# Fitting a helical minibinder to a UPF0102 protein

A surface that mixes nonpolar side chains with charges and exposed backbone poses a double problem: a binder must cover the greasy parts without leaving the polar groups stripped of water and unpaired. Such was the site on the target here, the UPF0102 protein SAMN04487977_10139 from Spirochaetota. All structures and outcomes were model predictions, so experiments might show different effects on binding.

Target sequence: MNTKQIGDNGENRAVEYLISNGFAIIERNWRTKGGEVDIIAFKNDTIVFVEVKTLPNGTIDMIQRELNYQKRQRIIKTSKRFLLKHRQYSNSYIRFDVIVIDMPGLEPVYHIENAFTE

Starting minibinder, 73 residues: MTIRERARAALKEAERNGDQQQVFVLRLLLHIIERQIKEEGPLSDEEIEAIVRKELALSERPNKPMRKVLGEN

Predicted structure:
Amino acid sequence: MNTKQIGDNGENRAVEYLISNGFAIIERNWRTKGGEVDIIAFKNDTIVFVEVKTLPNGTIDMIQRELNYQKRQRIIKTSKRFLLKHRQYSNSYIRFDVIVIDMPGLEPVYHIENAFTE
Amino acid sequence: MTIRERARAALKEAERNGDQQQVFVLRLLLHIIERQIKEEGPLSDEEIEAIVRKELALSERPNKPMRKVLGEN
Repeated sequence: MNTKQIGDNGENRAVEYLISNGFAIIERNWRTKGGEVDIIAFKNDTIVFVEVKTLPNGTIDMIQRELNYQKRQRIIKTSKRFLLKHRQYSNSYIRFDVIVIDMPGLEPVYHIENAFTE
Repeated sequence: MTIRERARAALKEAERNGDQQQVFVLRLLLHIIERQIKEEGPLSDEEIEAIVRKELALSERPNKPMRKVLGEN
């Protein structure tokens, strides 16, 4: 399985997890020139911007490196562009989550709520 | 203090200081520890220390929250 197939498998599993936990999936792989958000989901008047990381050899340090300052700022900027284009969510609460897939020591699909804030 | 007590204290301090990166590390570390306790039953402080040292040893850079939990500074 190549890197793209591993990432697609992880993202599909994250979507299944979110749906089973009552989230509505609004978008997947929402892209701008400045960045991408893997999954945009909605539950309980909260729009959730989700980053998915498949880390079969992962560590806490690797997750931190995957969500460094620049990457977090890029996700935040991209999320603001999404909200500008989808004004129906302008009064929703906003949250940034991470779903970690297959990391040793964690559940196979592990959902980190509020992984970071603005 | 036990390793778990040190980790919880460090987490509370990181939350109070608004240090999102330390909060992230410490919450994840505590979850890994608590999950292993759930799976395997009670662990000694030495076994919990081994979990923390494994995560620290696999880090490509110094991890201040984990070193603080171990009492190393």

The binder began with helix 2 lying across the site, and with helix 3 and the following loop beside target T59, I60 and D61. Each step mutated the current lead, the best binder so far, and was compared with it.

Step 1. L28->V with R61->K ranked about the same as the starting design, which remained the current lead. Valine still touched target I60 and L106 but no longer reached Y110, and lysine did not keep arginine's salt bridge to target D61. Binder R27 gained hydrogen bonds to the target backbone at E113 and N114, which may have offset these losses.

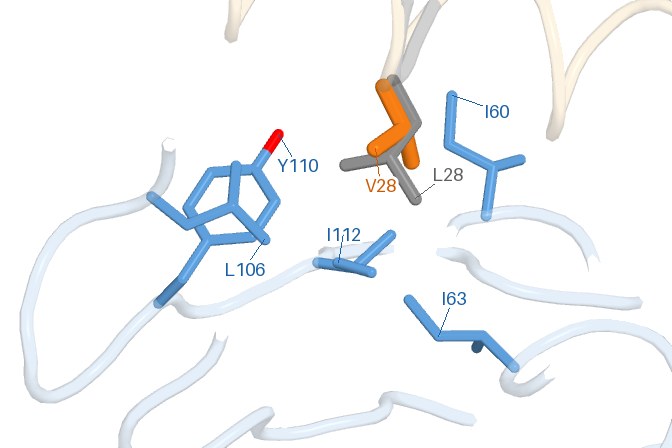
L28->V near target I60, L106 and Y110, with the old side chain in gray, the new one in orange and target residues in blue. These views use one predicted model apiece and draw its polar contacts as dashes; only those that persist from model to model count as bonds in the text.

Step 2. L28->W with L29->F ranked far worse and was discarded. Both leucines had rested against target I60, and binder L28 also met target L106 and Y110. The mutant could not be placed reliably, so its contacts were unknown. The aromatic rings may have overfilled a space suited to smaller side chains, though neither could be blamed individually.

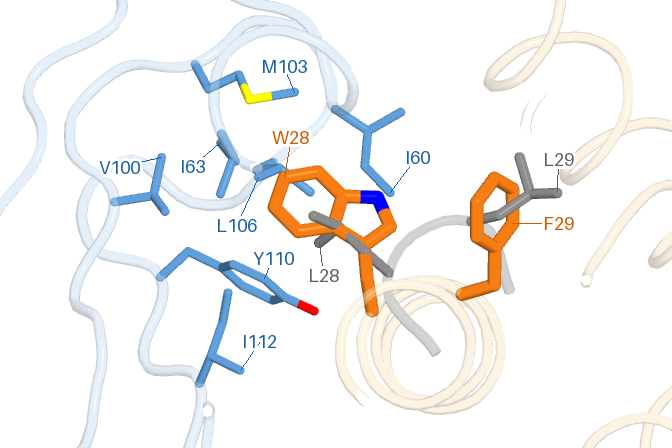
L28->W and L29->F, shown with target I60, I63, L106 and Y110.

Step 3. L28->H with R61->P was strongly disfavored by the calculation. The pair replaced a leucine in nonpolar surroundings and an arginine paired with target D61, and no dependable bound arrangement emerged. Burying a polar imidazole could have been costly, as could constraining the loop with proline, but the two effects were not separable.

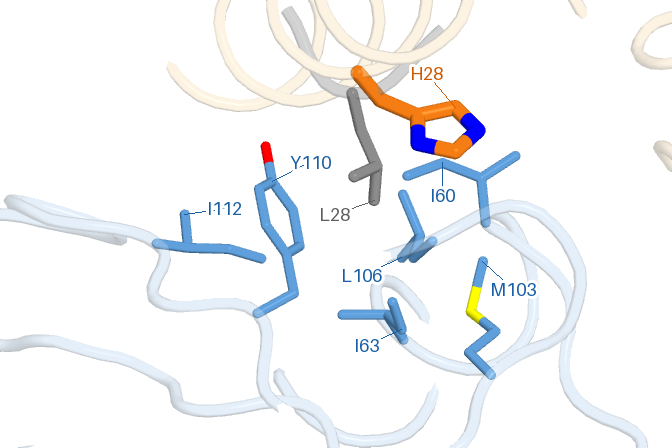
L28->H among target I60, I63, L106 and Y110.

Step 4. E55->R, in helix 3, ranked far worse. The glutamate had lain against target I60 and hydrogen-bonded to its backbone, whereas the arginine mutant had no well-defined position on the target. A carboxylate can accept a hydrogen bond from a backbone NH, a role that the longer, positively charged arginine side chain presumably could not fill.

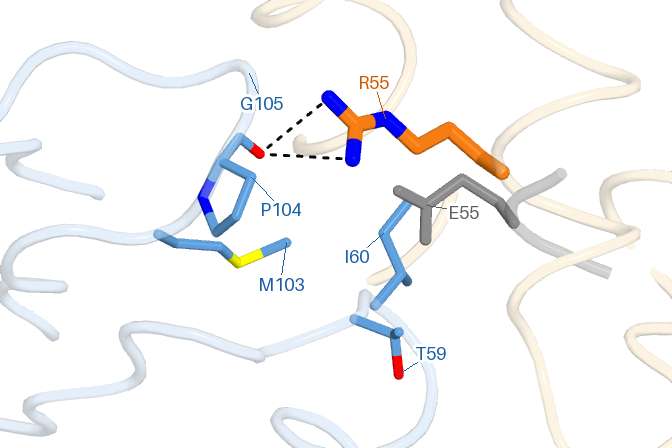
E55->R beside target T59 and I60.

Step 5. I32->V with E60->D ranked worse. Binder I32 had fitted against target I60, G105 and L106, but valine only grazed the last two. Aspartate preserved the salt bridge to target R65, yet the hydrogen bond from its backbone to target D61 was lost, as was that from binder N63 to target Q64. Either shortening could have loosened the fit.

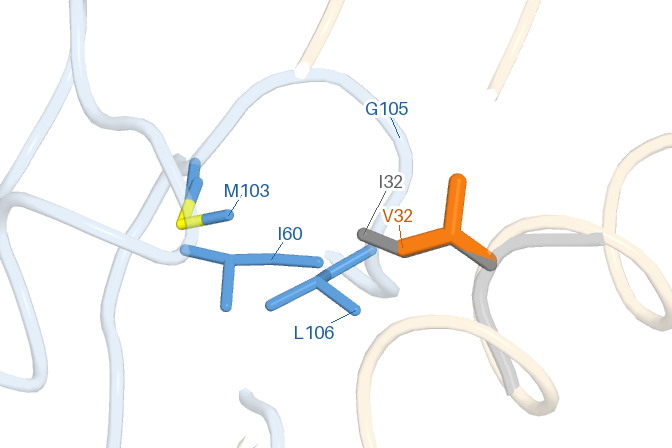
I32->V with target I60, G105 and L106.

Step 6. E55->G was disfavored, leaving the starting design as the current lead. Glycine made a main-chain hydrogen bond with target I60, and binder L56 came against that residue, but binder L58 and S59 lost their contacts with target T59 and D61. The penalty was smaller than with arginine, suggesting that an absent side chain was less disruptive here than a mismatched one.

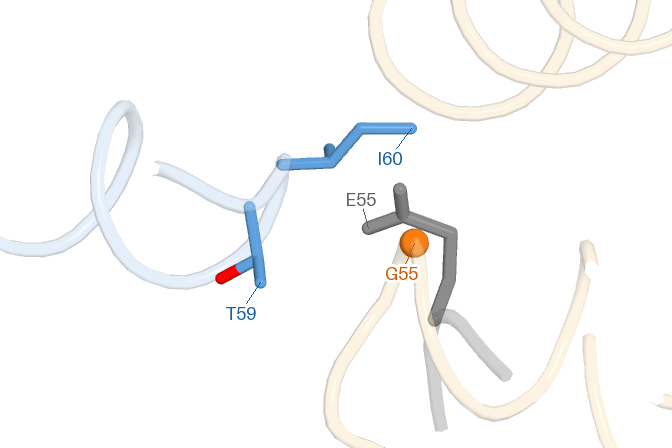
E55->G next to target T59 and I60.

Step 7. F24->M ranked better and was carried forward. Phenylalanine had contacted target I63, Q64 and I112, while methionine lay against L67 and A115 instead. Binder Q20 gave up a hydrogen bond to target T117 but met F116, and binder Q21 and R27 gained hydrogen bonds to the target backbone. A flexible nonpolar chain may have let this end of helix 2 settle more comfortably than a rigid ring did.

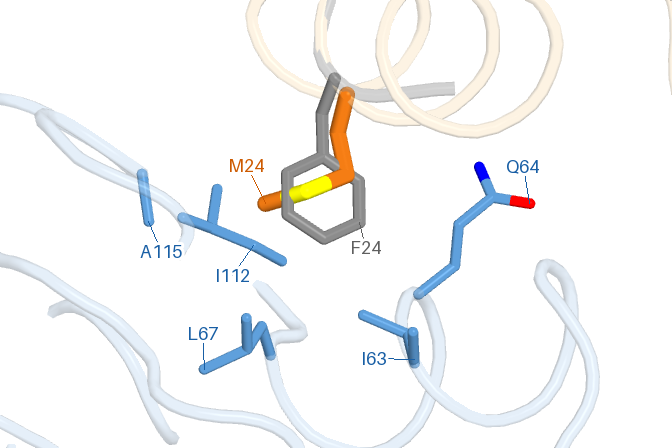
F24->M amid target I63, Q64, L67, I112 and A115.

Step 8. V25->Y left the ranking essentially unchanged and was not kept. Tyrosine touched the same target residues as valine, I60 and Q64. Nearby hydrogen bonds were traded: binder Q20 regained one to target T117, while binder R27 lost its links to the target backbone. The position apparently had room for a ring but drew no net benefit from it.

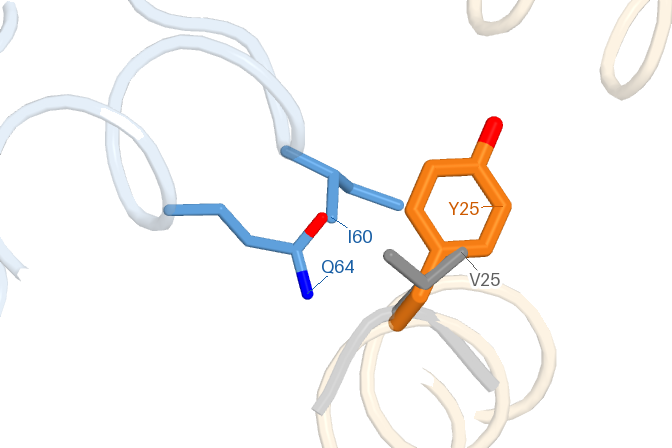
V25->Y alongside target I60 and Q64.

Step 9. The calculation favored S59->M, and this mutant became the current lead. Both residues lay against target D61, so the local contacts did not explain the gain. Farther away, binder Q21 exchanged its hydrogen bond to the backbone of target L67 for bonds to target R72 and the Q64 backbone, while binder N63 and M66 lost contacts. The benefit may have come from this wider adjustment.

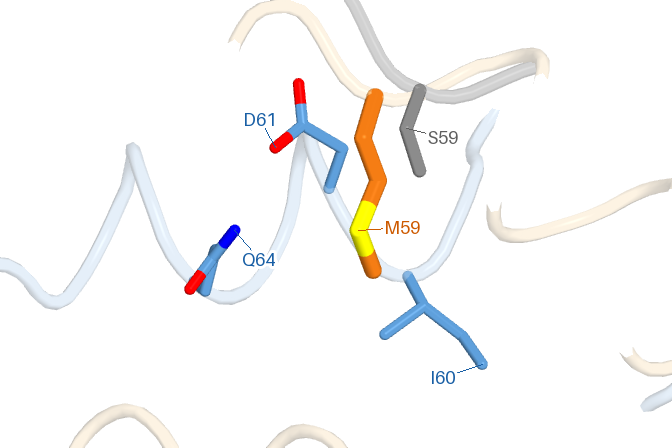
S59->M near target I60, D61 and Q64.

Step 10. Q21->T ranked level with the current lead, so glutamine stayed. Threonine retained the hydrogen bond to target R72, lost contact with N68, and leaned on Q64 instead of bonding to its backbone. A shorter polar residue seemed adequate, perhaps because it still reached the arginine.

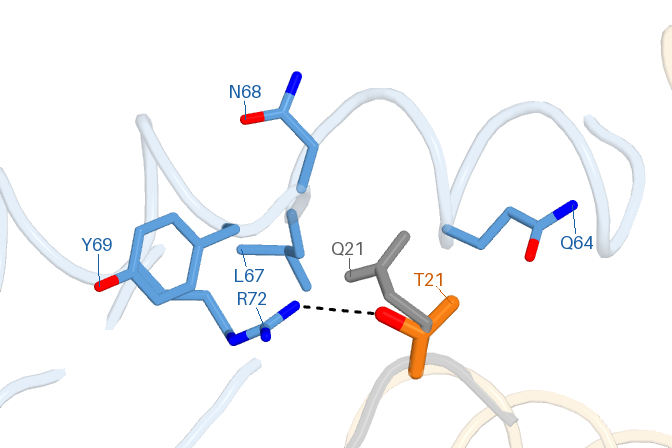
Q21->T with target Q64, N68 and R72.

Step 11. K12->R with R35->Y ranked better, and both mutations were retained. Binder position 12, in helix 1, had no lasting contact with the target before or after. At position 35, tyrosine covered target G105, L106 and E107 as arginine had, but without the salt bridge to E107 or the hydrogen bond to the G105 backbone. A flat ring may have suited this loop better than a mobile charged chain, although neither mutation was tested alone.

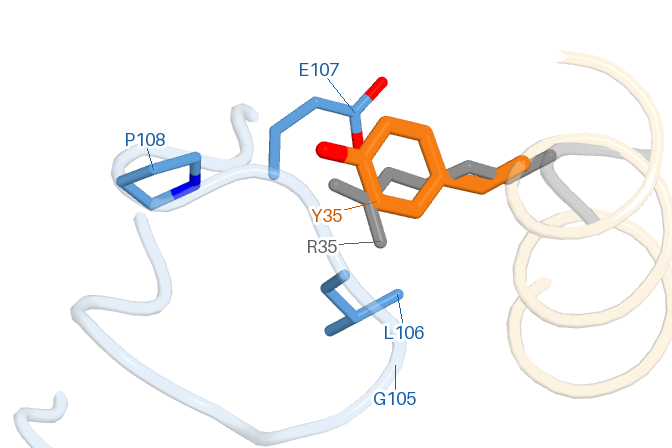
R35->Y beside the target loop from G105 to P108.

Step 12. I32->L was neither favored nor disfavored, and the current lead stood. Leucine maintained the contacts with target I60 and L106 and added G105. The two isomers offer the same nonpolar bulk, which here appeared to matter more than where the chain branched.

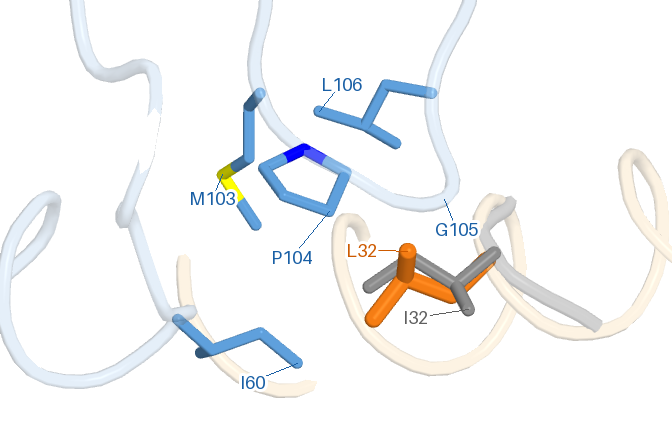
I32->L among target I60, G105 and L106.

Step 13. E60->R ranked about the same and was not adopted. Either residue lay against target R65 and used its backbone to hydrogen-bond with target D61. Glutamate sat near the like charge of D61, and arginine near that of R65. Reversing the charge thus seemed to swap one repulsion for another while sparing the backbone bond.

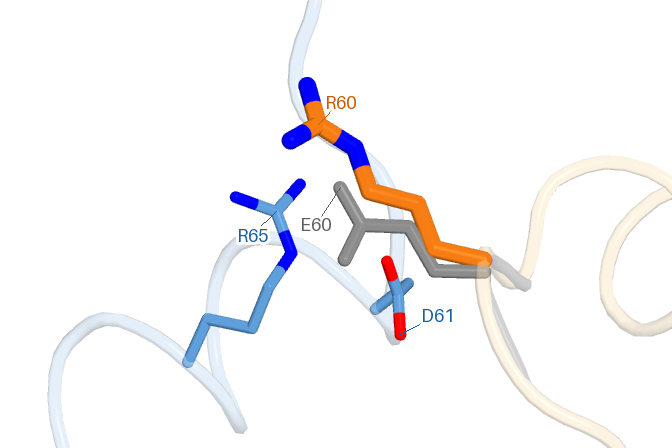
E60->R near target D61 and R65.

Step 14. H31->R made no appreciable difference to the ranking, and histidine remained. Its hydrogen bond to target E107 became a salt bridge, contact with target Y110 persisted, and L106 came within reach. Both side chains can donate a hydrogen bond while resting on an aromatic ring, which may explain their equivalence.

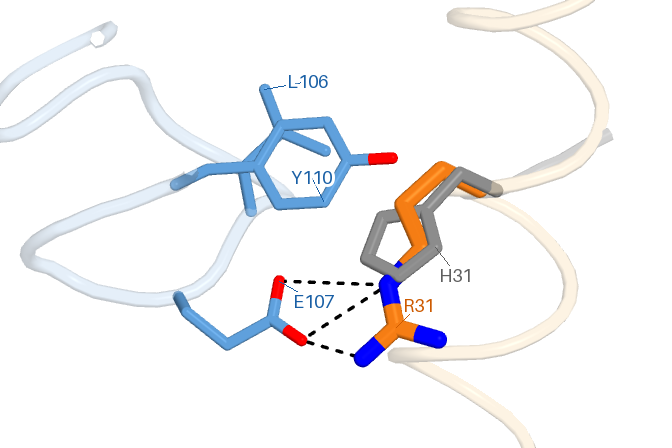
H31->R with target L106, E107 and Y110.

Step 15. L28->V, now on its own, ranked on a par with the current lead and was set aside. Valine held on to target I60 and I63 but lost Y110, while binder Q21, M24 and H31 picked up contacts. As in step 1, a smaller aliphatic residue was tolerated, possibly because its neighbors compensated.

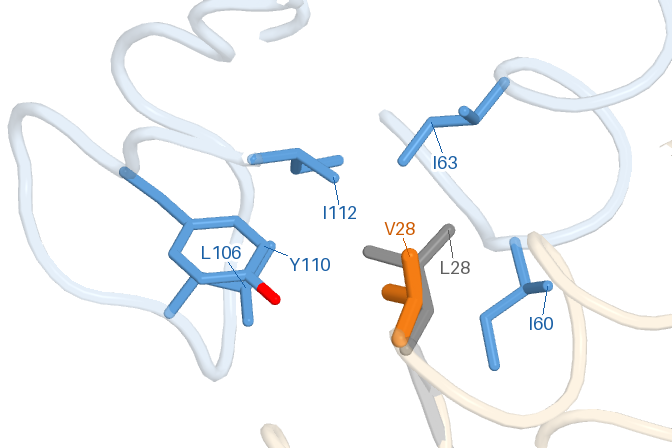
L28->V, shown with target I60, I63 and Y110.

Step 16. Q20->N with M59->H ranked worse and was dropped. Glutamine had touched target F116 and bonded to the T117 backbone, whereas asparagine only hydrogen-bonded to T117. Histidine lost methionine's contact with target D61. The binder also shifted, bringing its M24 and L28 against target I112 and breaking the bonds from binder Q21 to target Q64 and R72. Either mutation might have caused the movement.

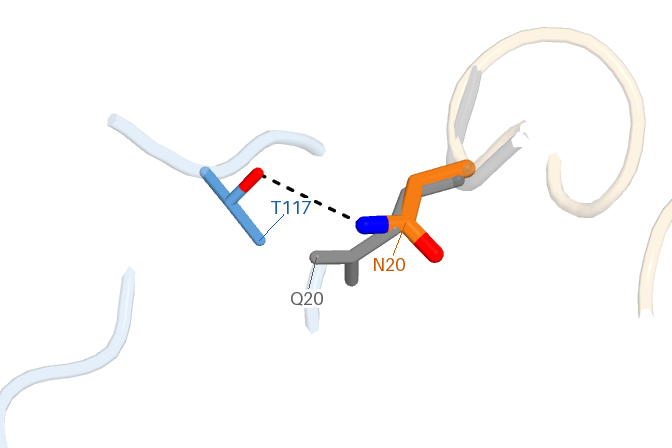
Q20->N near target T117, with the old binder superimposed on the new pose.

Step 17. M24->T was heavily disfavored by the calculation. Threonine hydrogen-bonded to the backbone of target A115 but gave up methionine's contact with L67. Despite some new contacts elsewhere, binder Q20 lost its bond to the target T117 backbone, and binder Q21 those to target Q64 and R72. A short, polar, beta-branched residue probably could not supply the nonpolar reach of methionine or phenylalanine.

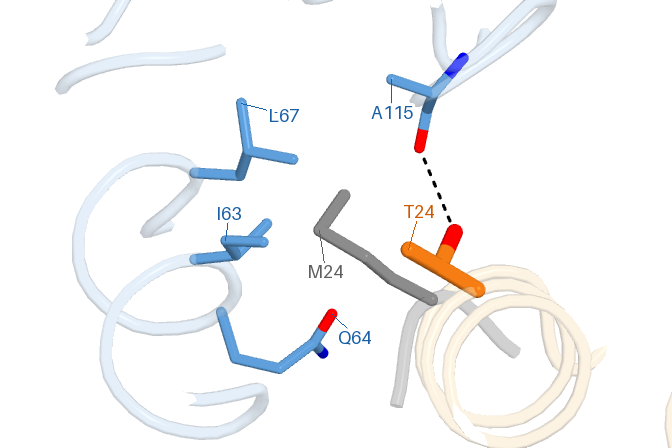
M24->T amid target I63, Q64, L67 and A115.

The best design overall was the lead from step 11, carrying K12->R, F24->M, R35->Y and S59->M. It ranked far better than the starting design, and its interface was predicted with confidence.

Final sequence: MTIRERARAALREAERNGDQQQVMVLRLLLHIIEYQIKEEGPLSDEEIEAIVRKELALMERPNKPMRKVLGEN

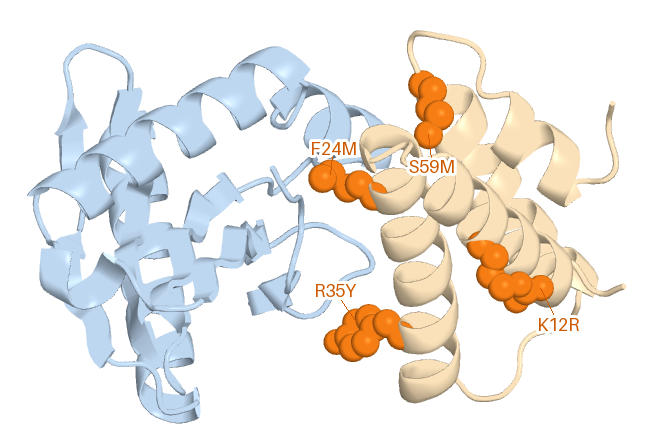
The final complex, with the target in pale blue, the binder in pale orange and side chains that differ from the start as orange spheres.

The predictions favored a nonpolar stripe on binder helix 2, where V25, L28, L29 and I32 gathered around target I60 and extended toward I63, L106 and Y110. Binder position 28 accepted leucine or valine, 32 isoleucine or leucine, and 25 even tyrosine. At the ends of the stripe, the preferred residues were a flexible methionine at 24, against target L67, and a tyrosine at 35, over the target loop, the latter tested only together with binder R12. Methionine was also favored at binder position 59.

Around this core, the favored design used hydrogen bonds to the target backbone from binder Q20, Q21, R27 and E55, with a donor at 31 facing target E107. Salt bridges at binder positions 35 and 61 appeared dispensable, and either charge served at 60. The calculations argued against threonine at 24 and against arginine or glycine at 55. On the less direct evidence of paired mutations, they also discouraged aromatic rings at both 28 and 29, histidine at 28 with proline at 61, shorter residues at both 32 and 60, and asparagine at 20 with histidine at 59.